# Nanobody variants against a Streptomyces acyl carrier protein

The target is an acyl carrier protein from an unclassified Streptomyces.

Target sequence: MDSMRIDTDRATRRALIRDVAVAIFSAEPAAVEAATDFEKDLDVDSLLAVEFVVELESVLGVPLHVDQIPALMAGLDGAYDTVAETAGW

Starting nanobody, numbered sequentially along the chain: QVQLQESGGGLVQAGGSLRLSCAASGIIISDNIMAWYRQTPGKQRERIAIISASRAALYVDSVKGRFTISRDDAKNTMYLQMNSLIPEDTAVYYCNLQPLRSGHQIKFWGRGTQVTVSS

In silico complex, binder last:
Amino acid sequence: MDSMRIDTDRATRRALIRDVAVAIFSAEPAAVEAATDFEKDLDVDSLLAVEFVVELESVLGVPLHVDQIPALMAGLDGAYDTVAETAGW
Amino acid sequence: QVQLQESGGGLVQAGGSLRLSCAASGIIISDNIMAWYRQTPGKQRERIAIISASRAALYVDSVKGRFTISRDDAKNTMYLQMNSLIPEDTAVYYCNLQPLRSGHQIKFWGRGTQVTVSS
């Protein structure tokens, strides 16, 4: 089983999503890690949410859509899961 | 004013190695995502590696295992170590900085450095 290699890929991709969230939302890394609702916990408005989706698509190379915003705002693990499902990771 | 300066390109035989550098001025790279792109004549510019502020890195399949992106934030410089080069790696290589906090759609580019891999 390649669990160590699979965990490394997930950790790398998750770290990229976190770094985008930190920068776009002007939030501390720990706050991004702790949030379960980016809009509520980090005061993310609709403009920032769209900016996050656009930038995330650019950084990860995965075609994302604005109708995925509610799922992408459900904390870092929710965002990861949404991107992973879209990308087929 | 932001400037990105690539160096380290040149002519190398297949199987050889090169290390590219991208020195930034007018902006501090430590908070920013950086990437290497390459372009061959007649094709669109392709992103081949990306590195986050926390040094998480992703690669396209064609270079994975052969190329390594890195950054030295103290020197304000990003690198690309290219090993096991093949003629298909021949391209102009561009440094890219995407400032995530500077506003929408601003990306900075270097002027490129030629890498030529002879068979």

All structures and binding outcomes here come from computation, not measurement.

## Variant 1

Q: What does I33F, in CDR1 of the starting nanobody, do?

A: It is predicted to boost binding. I33 rests only against the target's V59, whereas F33 also reaches L16, D19 and V20. The larger ring probably covers more of this mostly nonpolar helical surface. This variant becomes the working design.

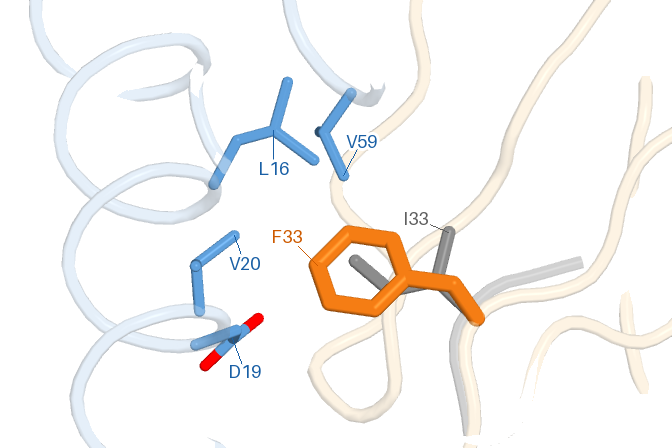
I33F near target L16, D19, V20 and V59, with the old side chain gray, the new one orange and target residues blue. These views use one predicted model apiece and draw its polar contacts as dashes; the text counts only contacts that most of the models share.

## Variant 2

Q: How does G103A in CDR3 compare with the working design?

A: The mutation is predicted to be tolerated, with no gain. Neither residue makes lasting contact with the target, so the added methyl group seems to have nothing to engage. G103 stays.

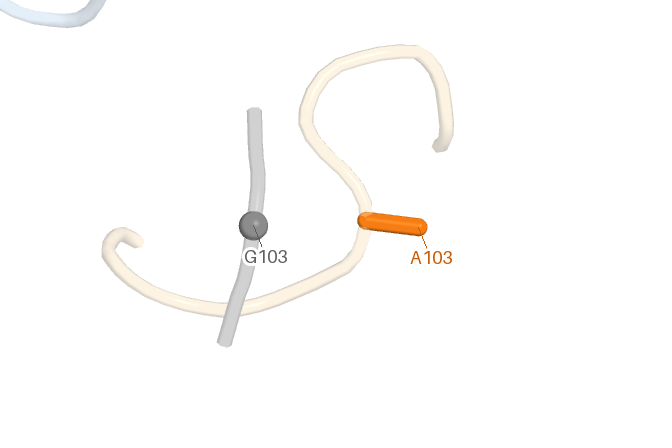
G103A, with no target residue close enough to draw.

## Variant 3

Q: What follows from L100I in CDR3?

A: Predicted binding is about the same. I100 still meets target A23 and E55 but trades V20 for I24, while the binder's F33 loses target L16. One branched hydrocarbon apparently serves about as well as the other. L100 is kept.

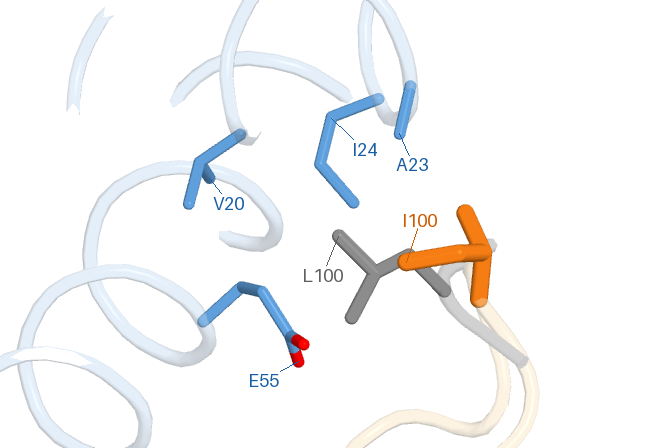
L100I beside target V20, A23, I24 and E55.

## Variant 4

Q: What is the effect of S52Y in CDR2?

A: It brings a large predicted loss. S52 sits against the target's D19 and hydrogen-bonds to it; with tyrosine, the model finds no reliable arrangement of the complex. The ring is probably too bulky for this spot. S52 stays.

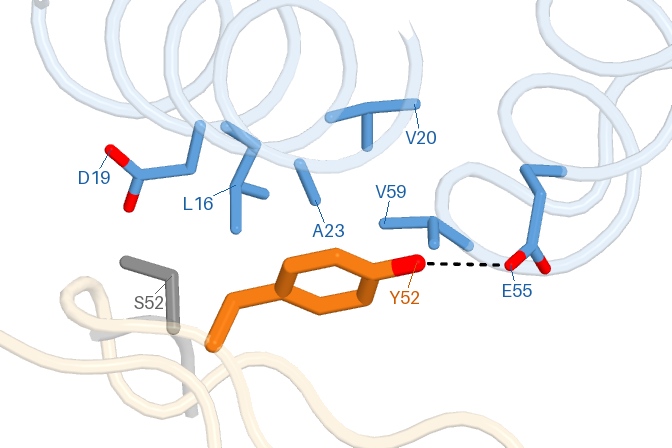
S52Y among target L16, D19, V20, A23, E55 and V59.

## Variant 5

Q: How does A53P in CDR2 fare?

A: The nanobody is much more likely to bind, by the model. A53 only grazes target D19, while P53 settles against it. Proline also restricts the backbone and may hold the neighboring S52 and S54 in position to bond with D19. The gain comes although binder F33 no longer meets target L16 and binder Q98 loses its hydrogen bond to target E55. P53 joins F33 in the working design.

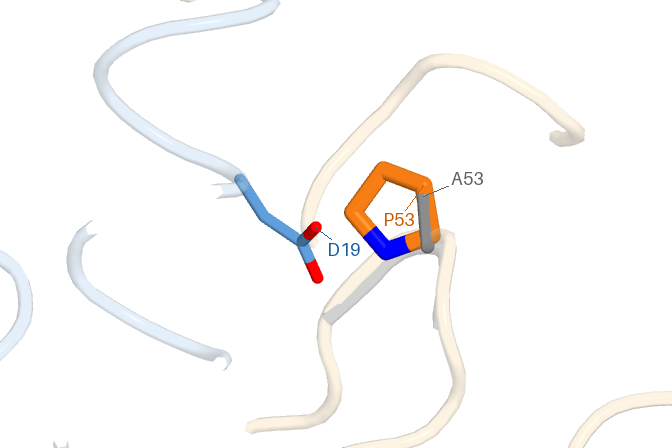
A53P next to target D19.

## Variant 6

Q: What happens with F33Y in CDR1?

A: It is predicted to diminish binding sharply. Y33 keeps target V20 and V59, trades D19 for L16, and hydrogen-bonds to the backbone of L16 and V20. Binder Q98 gains a hydrogen bond to target S58, but binder P53 and L100 lose target D19 and V20, respectively. Burying the hydroxyl may cost more than the new bonds repay, and may dislodge nearby residues. F33 stays.

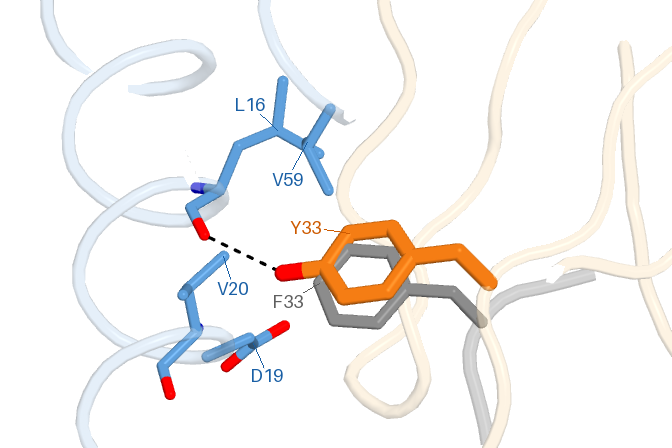
F33Y with target L16, D19, V20 and V59.

## Variant 7

Q: What does H104N in CDR3 do?

A: It makes no appreciable difference to predicted binding. Neither side chain holds a contact with the target, which probably explains the indifference. H104 is retained.

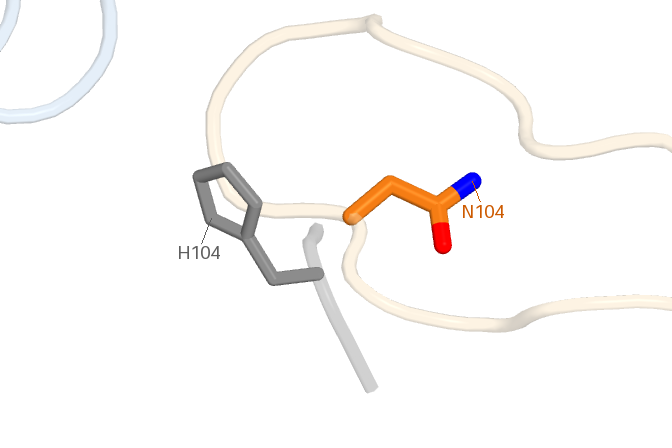
H104N, with the old binder laid onto the new pose and no target residue near enough to show.

## Variant 8

Q: How does S102P/Q105R/I106E, all in CDR3, compare?

A: The combination is predicted to be advantageous. None of the original residues engages the target steadily. Now P102 lies against target L48 and the positive R105 forms a salt bridge with target E51, while E106 stays out of contact. Nonpolar contact, charge pairing or a stiffer loop could each help, but no single mutation can be credited. All three enter the working design.

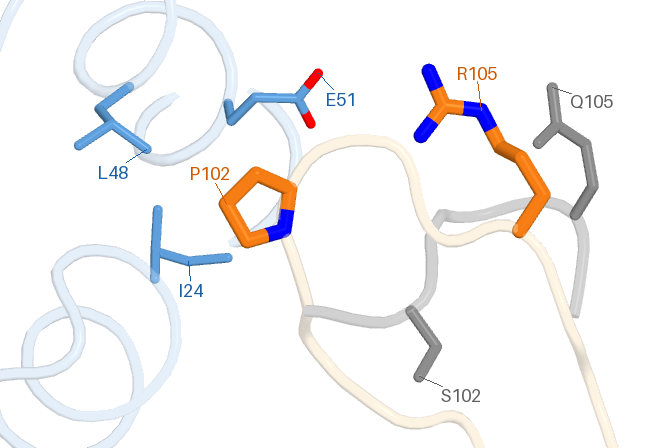
S102P/Q105R near target I24, L48 and E51, with the old binder laid onto the new pose.

## Variant 9

Q: What comes of L100N in CDR3?

A: The result is a predicted loss. L100 meets target V20, A23 and E55, but N100 keeps only A23. Since isoleucine was tolerated earlier, this position seems to need hydrophobic bulk, which a polar amide lacks. L100 stays.

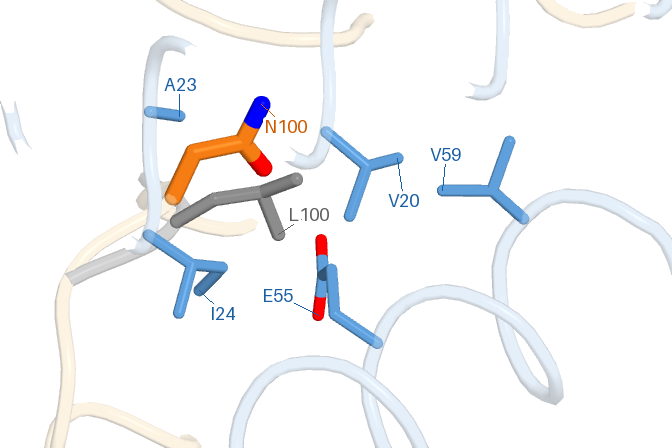
L100N beside target V20, A23, I24, E55 and V59.

## Variant 10

Q: How does the model respond to D31G in CDR1?

A: Predicted binding holds level. Position 31 has no steady partner on the target before or after, so its acidic side chain appears to contribute little. The working design keeps D31.

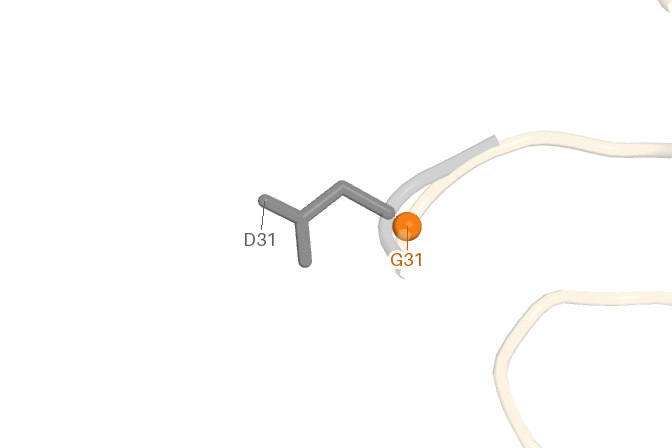
D31G, with no target residue within drawing range.

## Variant 11

Q: What does D31G/R55G/K107E, spanning all three CDRs, do?

A: The set is predicted to be tolerated, without benefit. None of these positions has a lasting target contact in either form. Binder R105 does lose its salt bridge to target E51, which suggests that this pairing is not essential. The mutations are not carried forward.

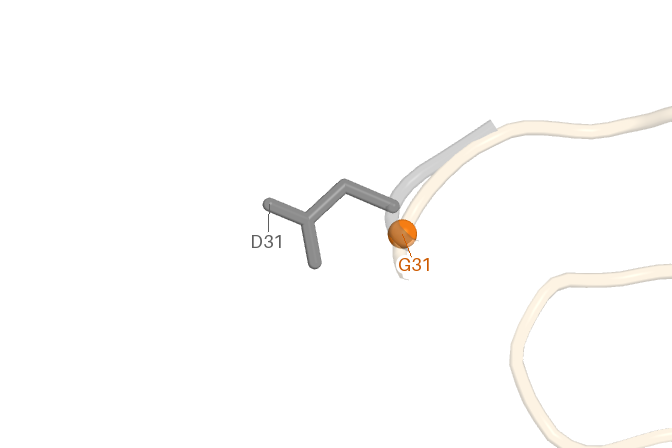
The D31G site of this variant, with no target residue close enough to draw.

## Variant 12

Q: What is the outcome of L58D/L100I/G103R, in CDR2 and CDR3?

A: This variant is less likely to bind, by the model. Binder position 58 gives up target L16 and L60 for a salt bridge with R13. I100 again trades target V20 for I24, and R103 makes a backbone hydrogen bond to target E51. The binder's K64 pairs with target D9 but also approaches the like-charged R13.

L100I alone was neutral in an earlier design, so the lost nonpolar contacts at 58 are a plausible cause, though L58D is not isolated. The working design stands.

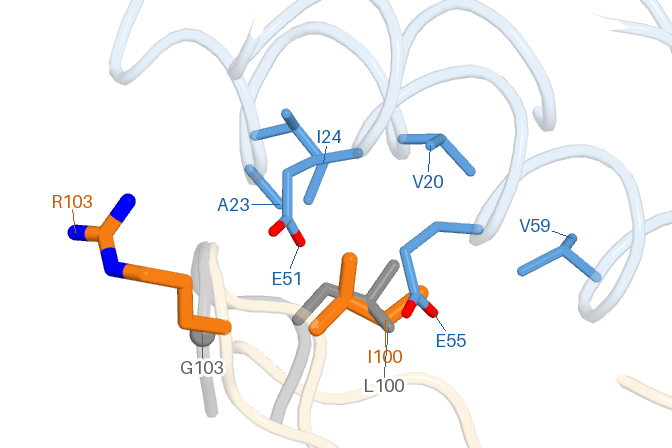
L100I/G103R near target V20, A23, I24, E51, E55 and V59.

## Variant 13

Q: How does F33L/I50Y/R101S, one mutation in each CDR, fare?

A: It is predicted to be severely damaging. L33 keeps target V59 but loses D19 and V20, Y50 shifts from V59 to L16, and position 101 only brushes I24 either way. Binder L58 and P102 lose target L60 and L48, respectively, while binder K64 gains a salt bridge to target D9. Disturbed packing around V59 may be responsible, but the blame cannot be divided. None of the mutations is kept.

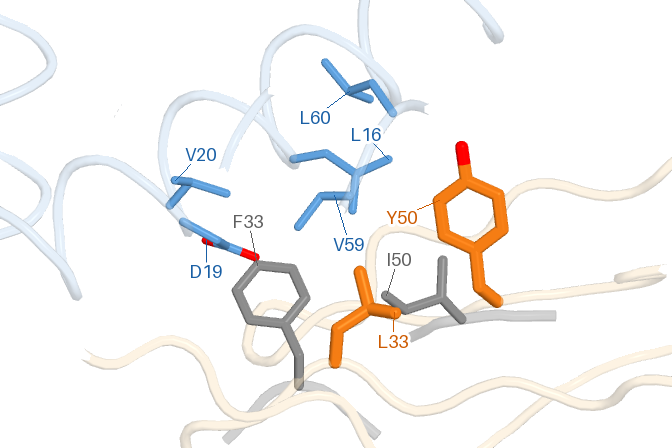
F33L/I50Y with target L16, D19, V20, V59 and L60.

## Variant 14

Q: What does K107E in CDR3 do on its own?

A: The model sees neither gain nor loss. Lysine and glutamate both lack steady target contacts, so the charge here seems unimportant, in line with variant 11. K107 remains.

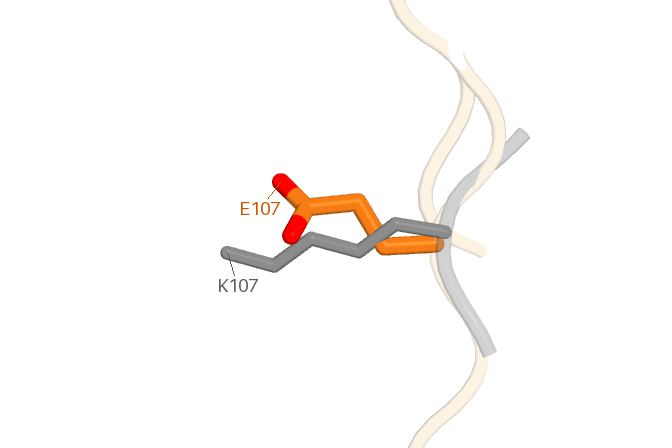
K107E, with no target residue near enough to show.

## Variant 15

Q: What results from F33W/I50V/P53V, in CDR1 and CDR2?

A: A large predicted loss follows. W33 adds target L16 to D19, V20 and V59, but the shorter V50 no longer reaches V59. V53 only skims target D19, and binder S54 loses its backbone hydrogen bond to that residue. Removing the proline may loosen CDR2, and tryptophan may crowd the site, but these effects are not separated. The working design is unchanged.

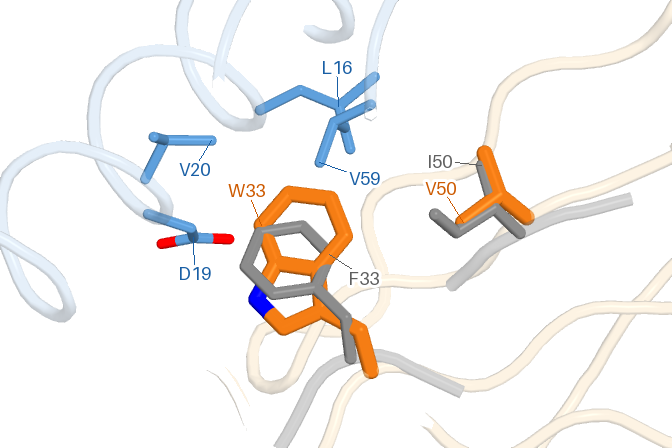
F33W/I50V beside target L16, D19, V20 and V59.

## Variant 16

Q: What is the effect of F33N in CDR1?

A: Binding is predicted to diminish greatly. N33 loses target D19 and V20 and scarcely reaches V59, and binder L58 loses target L60. A small polar side chain probably leaves the nonpolar patch unfilled. With tyrosine also disfavored, the position appears to want both bulk and a nonpolar tip. F33 stays.

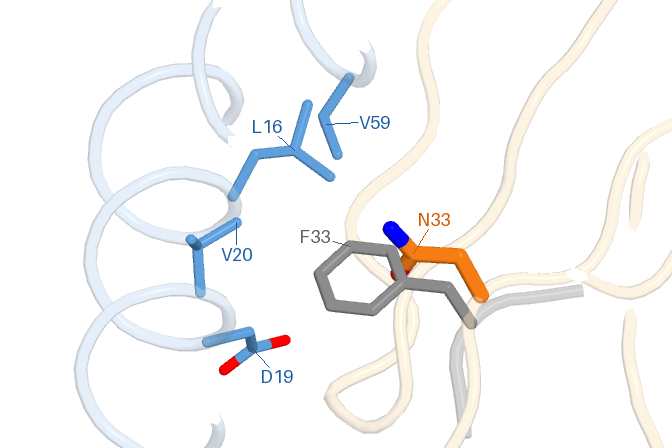
F33N near target L16, D19, V20 and V59.

## Variant 17

Q: How does A57M in CDR2 compare?

A: It is predicted to be damaging. Both residues make only glancing contact with target T12, and binder Q98 gains a hydrogen bond to target E55. These contacts do not explain the loss. A57 is retained.

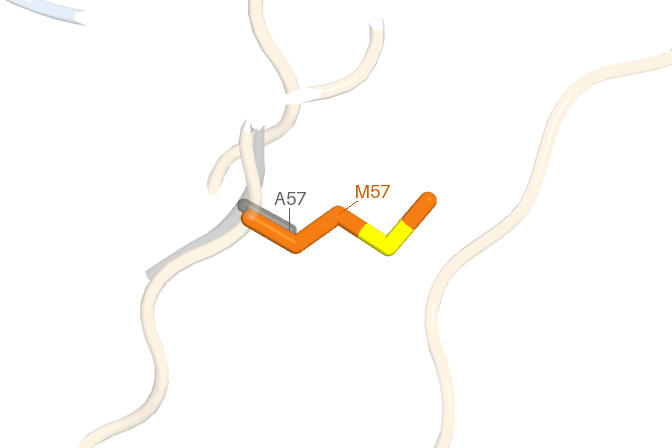
A57M, with no target residue close enough to draw.

## Variant 18

Q: What happens with G103Y in CDR3?

A: The variant is about as likely to bind as the working design, by the model. G103 just grazes target E51, whereas Y103 lies against target L47 and E51 and makes a backbone hydrogen bond to E51. Alanine was neutral too, so this may be a permissive edge where added contact earns little. G103 stays.

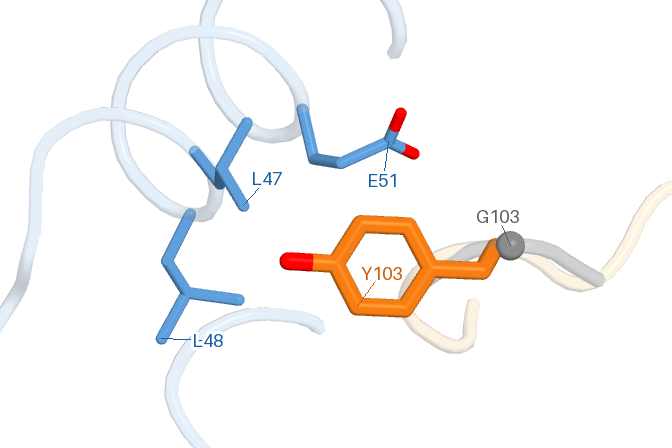
G103Y beside target L47, L48 and E51.

## Variant 19

Q: What does S52T in CDR2 do?

A: It is predicted to diminish binding steeply. T52 keeps the hydrogen bond to target D19 and adds contact with L16, while binder K64 and Q98 gain polar links to target D9 and E55, respectively. The contacts do not account for the loss. Given the tyrosine result, even an extra methyl group may crowd this site. S52 stays.

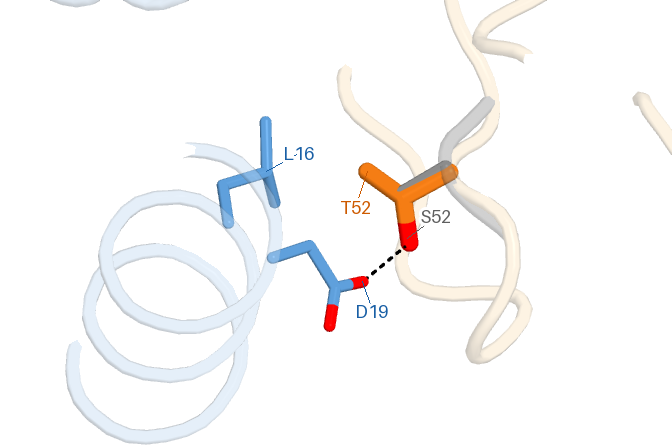
S52T with target L16 and D19.

## What this target wants

The best design overall is variant 8, which carries I33F/A53P/S102P/Q105R/I106E. Its modelled interface is confident, and it is predicted to bind far better than the starting nanobody.

Final sequence: QVQLQESGGGLVQAGGSLRLSCAASGIIISDNFMAWYRQTPGKQRERIAIISPSRAALYVDSVKGRFTISRDDAKNTMYLQMNSLIPEDTAVYYCNLQPLRPGHREKFWGRGTQVTVSS

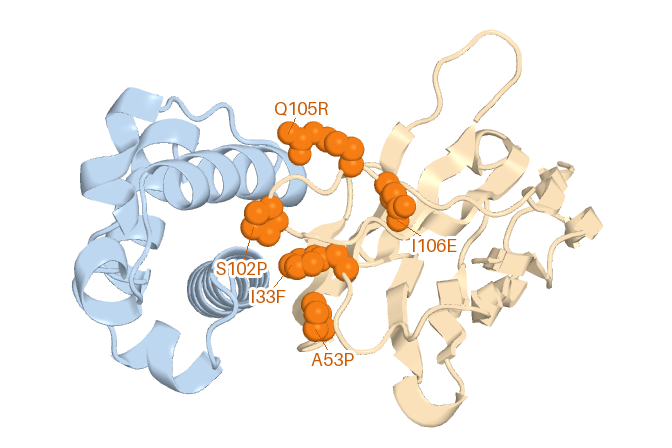
The final complex, with the target pale blue, the binder pale orange and side chains that differ from the start as orange spheres.

The predictions favor nonpolar side chains over the target's helical face. Binder F33 covers target V20 and V59 beside D19, and phenylalanine is the best residue tried there. Binder position 100 favors leucine or isoleucine near target A23. Binder I50 meets target V59, A56 meets L16, and L58 meets L16 and L60, although none of these was tested alone.

Around target D19, the predictions favor a compact CDR2: serine at 52 for a hydrogen bond, proline at 53 for close fit and perhaps rigidity, and the untested S54 bonding to target R18 and D19. The binder's framework R47, also untested, bonds to the backbone of target S58 and V59. In CDR3, P102 against target L48 and R105 near target E51 are favored as a set with E106, though the salt bridge seems dispensable.

The predictions argue against tyrosine or asparagine at binder position 33, larger side chains at 52, asparagine at 100 and methionine at 57. The mutations tried at 31, 55, 103, 104 and 107 offer no predicted gain. New hydrogen bonds and salt bridges also appear in several weaker-ranked variants, so the model seems to favor a snug fit over additional polar contacts.